The starting design is a helical minibinder of 88 residues, set against a C-GCAxxG-C-C family protein from Youngiibacter. All the structures and binding effects described here come from computation, and none has been measured.

Target sequence: MSESNETNLDKMMERAEVSAKGYFREGFNCSECVFQSFLDLGLTDLPREVIALSSGFGGGIGMTRNTCGALLGAAMSVAAVKGRKDPKAKEDIKERIEELYSEGGIYSIFSSLVKEFEEKYGTVSCKEITDVYPDWHSRERKKNCQSIVGYAAALGVKYALKQI

Starting binder sequence: QDDDDEMDPEELEKAVKIVLAALIAQLEQEDDDDLDDSELYELVKAIVKKLYPNISDMDFRYVLVEVLDKIDDMEDEDENGKKAKAFQ

The binder lays its third helix across a helical surface of the target. At one end, binder M58 rests on target R15 and V18, Y62 also lies against V18, and R61 hydrogen bonds to target S19 and Y23. Further along, binder V65 leans on target K21 and L68 on target R25. The helix then turns acidic, with D69 and D72 pairing with target R25, and D73, D76 and E79 meeting the target's R139 and K143. From the binder's second helix, D37 forms a salt bridge with target K142, while Y41 touches target R25 and E26. Binder E6, in a loop near the N terminus, pairs with target R15.

Each design is made from the baseline, the best sequence up to that point, and judged against it. Mutations always refer to the binder.

Applied to the starting binder, E75N is predicted to be neutral for binding. The glutamate, on the third helix, only grazes target R139, and the asparagine does the same. Binder R61 picks up some packing against target Y23, with no evident benefit. A charge that is not engaged in a salt bridge presumably has little to contribute, and the baseline stays as it is.

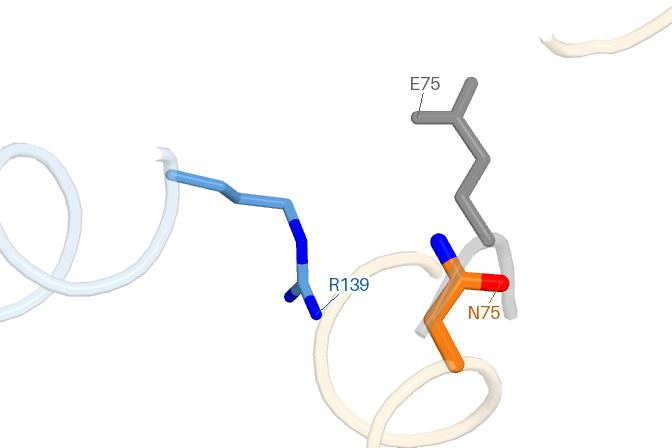
E75N beside target R139, with the old side chain in gray, the new one in orange and the target's residues in blue. These views use one predicted model apiece and draw its polar contacts as dashes; the discussion ignores those that don't recur across predictions.

With D69Y, the binder is expected to bind far less readily. The aspartate, midway along the third helix, forms a salt bridge with target R25 and a hydrogen bond with target Q146. The tyrosine design has no reliable docked position, so I can't say what the ring touches. The likely trouble is that a small charged group, well suited to both partners, gives way to a bulky neutral one. D69 stays.

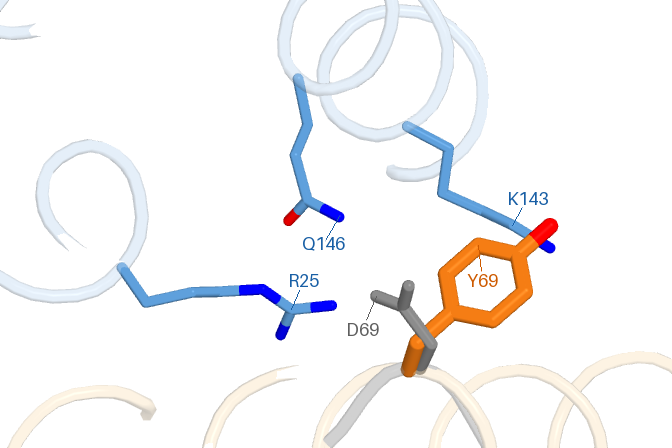
D69Y laid onto the earlier design's pose, with target R25, K143 and Q146.

The model estimates that E79G does not appreciably change binding. At the far end of the third helix, the glutamate pairs with target R139, whereas glycine makes no lasting contact. Salt bridges at the rim of an interface are often worth little, since water competes for both charges, and that may be the case here. The mutation is not carried forward.

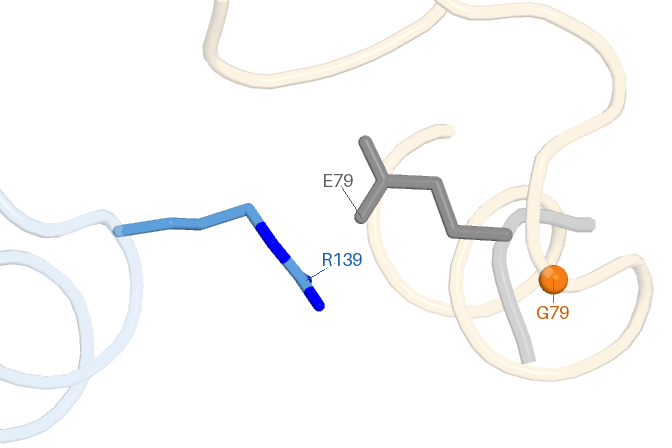
E79G and target R139.

If the binder takes on D73Y, its engagement with the target is predicted to be impaired. The aspartate's salt bridge with target K143 disappears, and the tyrosine finds no steady partner in exchange. Elsewhere, binder Y41 loses its hydrogen bond to target E26, while R61 gains packing on target Y23. The simplest reading is that this part of the third helix benefits from a negative charge facing the lysine, so the baseline keeps D73.

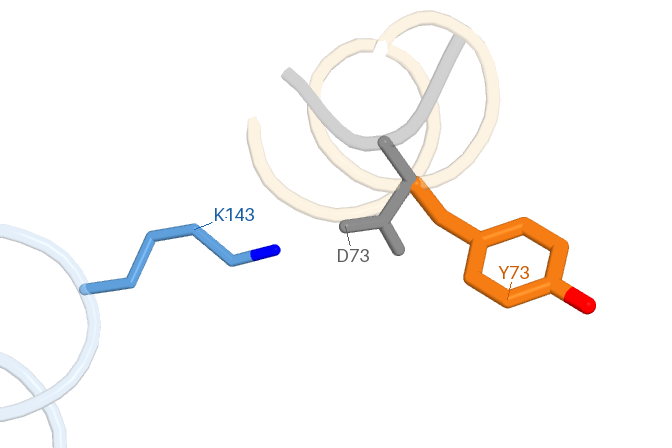
D73Y and target K143.

D72R is expected to impair binding severely. Like D69 a turn before it, D72 forms a salt bridge with target R25, and once it becomes arginine the binder can no longer be placed with confidence. Reversing the charge removes an attraction and would put a long, positive side chain near target R25 and R139. Repulsion is a reasonable explanation, though there is no dependable structure to confirm it. The design is dropped.

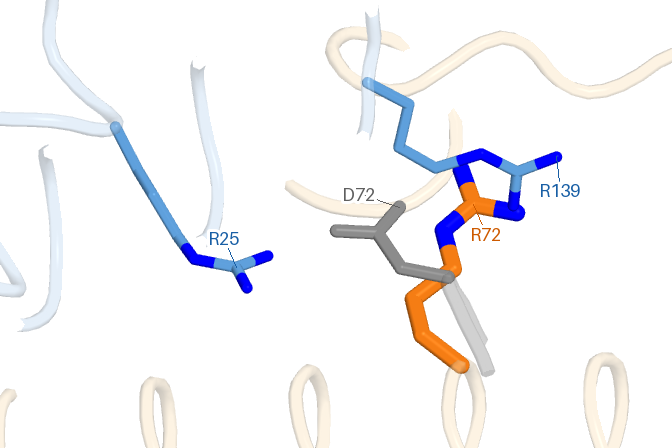
D72R with target R25 and R139.

Y62F is predicted to be neutral in this binder. The tyrosine on the third helix lies against target V18, and phenylalanine preserves that contact. Valine offers a purely nonpolar surface, so the ring seems to do the work and the hydroxyl looks dispensable. With nothing gained, Y62 remains.

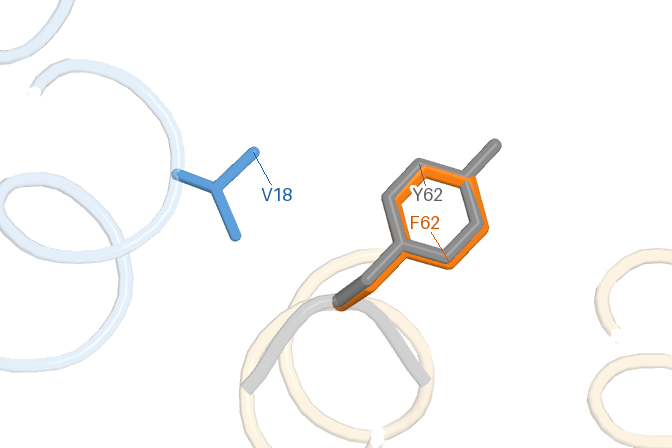
Y62F and target V18.

Carrying E6N+E79D, the binder is expected to bind less readily. In the N-terminal loop, the neutral asparagine gives up the salt bridge from E6 to target R15. On the third helix, the aspartate keeps its charge but is shorter, and no longer holds target R139. Binder M58 also comes away from target V18, while R61 gains packing on target Y23. Since E79G was tolerated, I suspect the loss at position 6, but neither mutation was tested alone. Both are set aside.

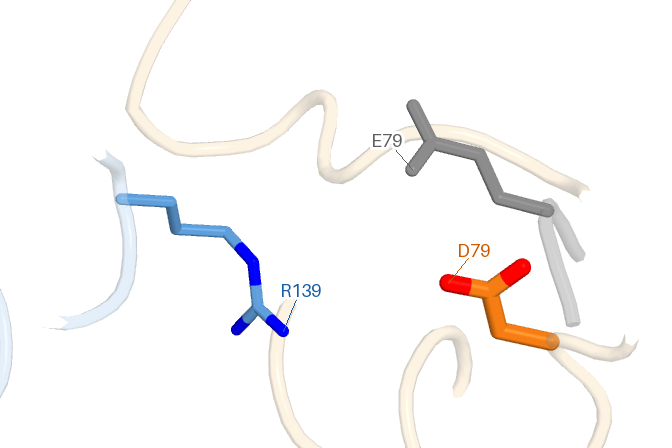
E79D, from the E6N+E79D design, with target R139.

By the model's estimate, R61W greatly diminishes binding. The arginine, early in the third helix, lies against target S19 and hydrogen bonds to S19 and Y23. With tryptophan, no trustworthy pose emerges. The position faces the target helix around G22, and a large, rigid double ring may simply not fit where a flexible arginine can bend into place. The baseline is unchanged.

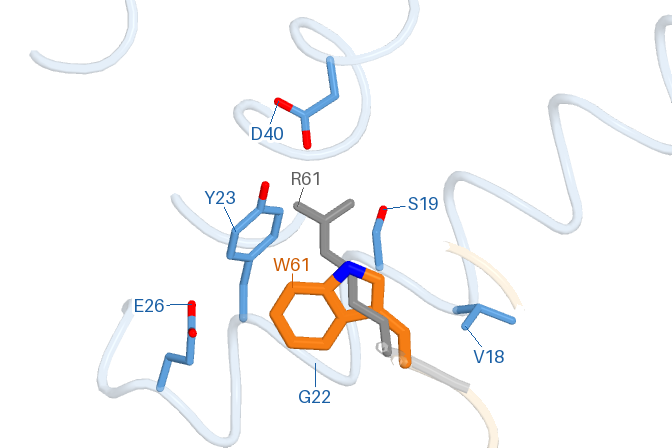
R61W with target V18, S19, G22, Y23, E26 and D40.

If the binder takes on D76E, its engagement is expected to be preserved. The aspartate, late in the third helix, forms salt bridges with target R139 and K143, while the longer glutamate merely brushes R139. The contacts would suggest a penalty, and they don't explain its absence. Perhaps keeping a negative charge near this basic patch is enough. D76 is retained.

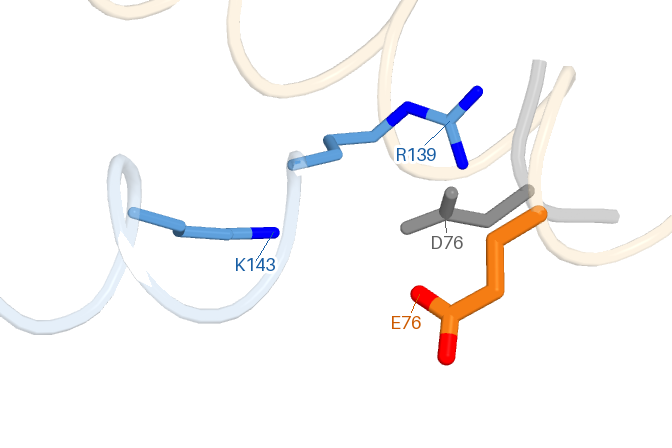
D76E with target R139 and K143.

D3P is predicted to improve binding. Position 3 lies in the N-terminal loop, and neither aspartate nor proline has a steady contact with the target, so the interface offers no direct explanation. Proline restricts the backbone, and the mutation removes a charge from a very acidic stretch, but any link to the result is conjecture. The D3P design becomes the baseline.

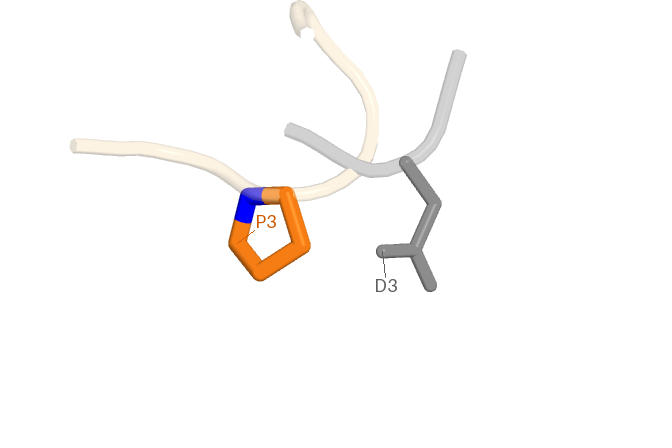
D3P, with no target residue close enough to be drawn.

Applied to this new baseline, D73W is predicted to be detrimental. Again the salt bridge with target K143 is lost, and the tryptophan settles against nothing on the target. Tyrosine and tryptophan have now behaved alike here, which supports the idea that an aromatic surface cannot stand in for the carboxylate. D73 stays.

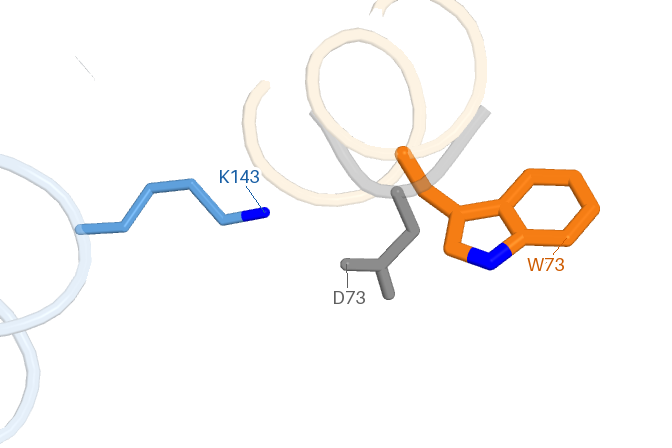
D73W and target K143.

With R61H, the binder is expected to bind more readily. In the baseline, the arginine lies against target S19 and Y23 and hydrogen bonds to Y23. Histidine keeps the packing on both, extends it to target V18 and G22, and makes its hydrogen bond to target E26 instead. A turn along, binder L64 now reaches target R25.

Glycine has no side chain, so G22 leaves a shallow hollow in the target helix. I infer that the compact imidazole can nestle there while offering a polar nitrogen to the glutamate. That would also fit the tryptophan result, with one ring small enough for the space and the other too large. R61H joins D3P in the baseline.

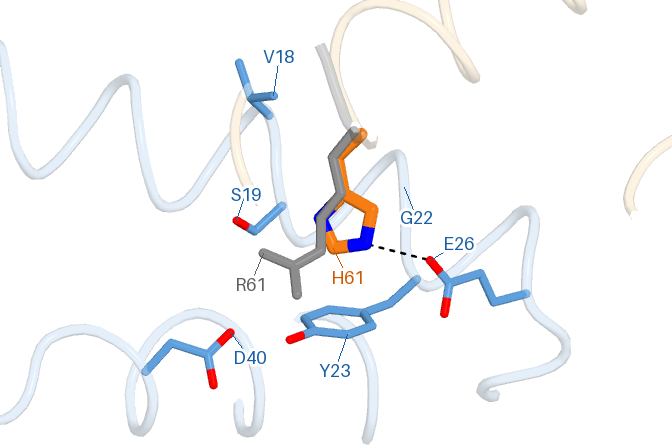
R61H with target V18, S19, G22, Y23, E26 and D40.

The model estimates that L68K sharply diminishes binding. The leucine, in the middle of the third helix, rests against target R25. Lysine still lies along that side chain, but it brings its own positive charge close to the arginine's. Because the packing survives, repulsion is the likeliest cause, and it echoes what D72R suggested about this same target residue. L68 is kept.

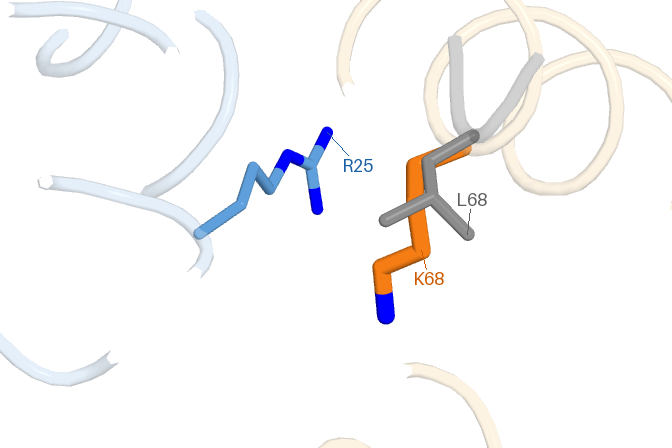
L68K and target R25.

If the binder takes on S56T+M58Y, its engagement is predicted to be enhanced. Position 56, in the loop leading into the third helix, makes no steady contact as serine or threonine. At position 58, tyrosine lies against target R15 and V18, just as methionine did. At the other end of the helix, binder E79 comes close to the like charge of target E140, which would hardly be expected to help.

A flat aromatic ring may cover the arginine and valine better than a flexible methionine, and threonine may alter how the loop sits. The contact partners at these positions are unchanged, however, and the mutations arrived together, so neither can be given the credit. Both enter the baseline.

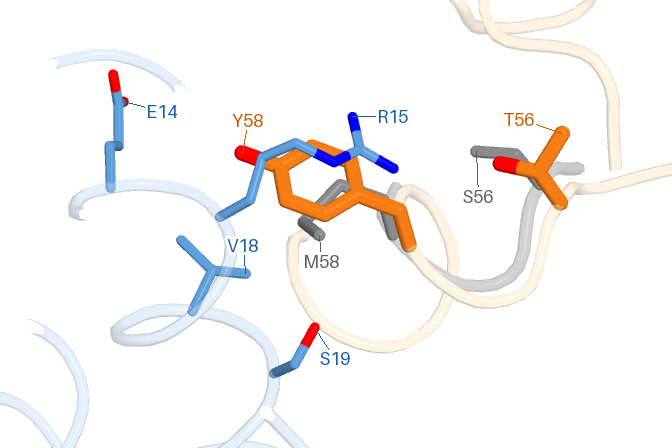
S56T+M58Y with target E14, R15, V18 and S19.

L43I+K83A makes no real difference to predicted binding. Position 43 is in the second helix and position 83 in the C-terminal loop, and neither has a lasting contact with the target before or after mutation. Binder D72 loses its packing against target K143, apparently at little cost. The pair is not adopted.

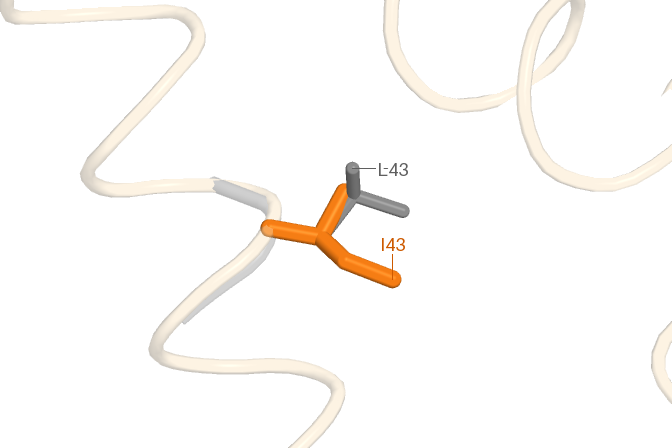
L43I, from the L43I+K83A design, with no target residue near enough to be drawn.

The best design overall is therefore D3P+S56T+M58Y+R61H. It is predicted to bind far better than the starting design, and its interface is modelled with confidence.

Final binder sequence: QDPDDEMDPEELEKAVKIVLAALIAQLEQEDDDDLDDSELYELVKAIVKKLYPNITDYDFHYVLVEVLDKIDDMEDEDENGKKAKAFQ

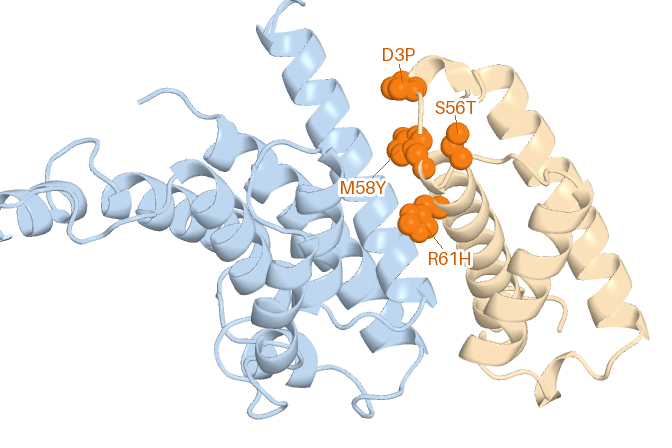
The whole final complex, with the target in pale blue, the binder in pale orange and the side chains that differ from the start as orange spheres.

For this target, the predictions favor a helix that offers close packing at one end and negative charge toward the other. At the packing end, they favor histidine at binder position 61, lying over target S19, G22 and Y23 and hydrogen bonding to E26, and they strongly disfavor tryptophan there. Target R15 and V18 accommodate tyrosine at position 58, as adopted together with T56, and either tyrosine or phenylalanine at 62 serves against V18.

Target R25 appears to be the center of the site. In the favored arrangement, binder L64 and L68 lie against it while D69 and D72 pair with its charge, and D73 answers target K143 nearby. The things to avoid are a positive charge at 68 or 72 and an aromatic ring in place of the aspartate at 69 or 73. E6, opposite target R15, is probably worth keeping, though the evidence is indirect, and proline at 3 is favored for reasons the contacts do not reveal. The predictions are more forgiving toward target R139, where asparagine at 75, glutamate at 76 and glycine at 79 are each tolerated.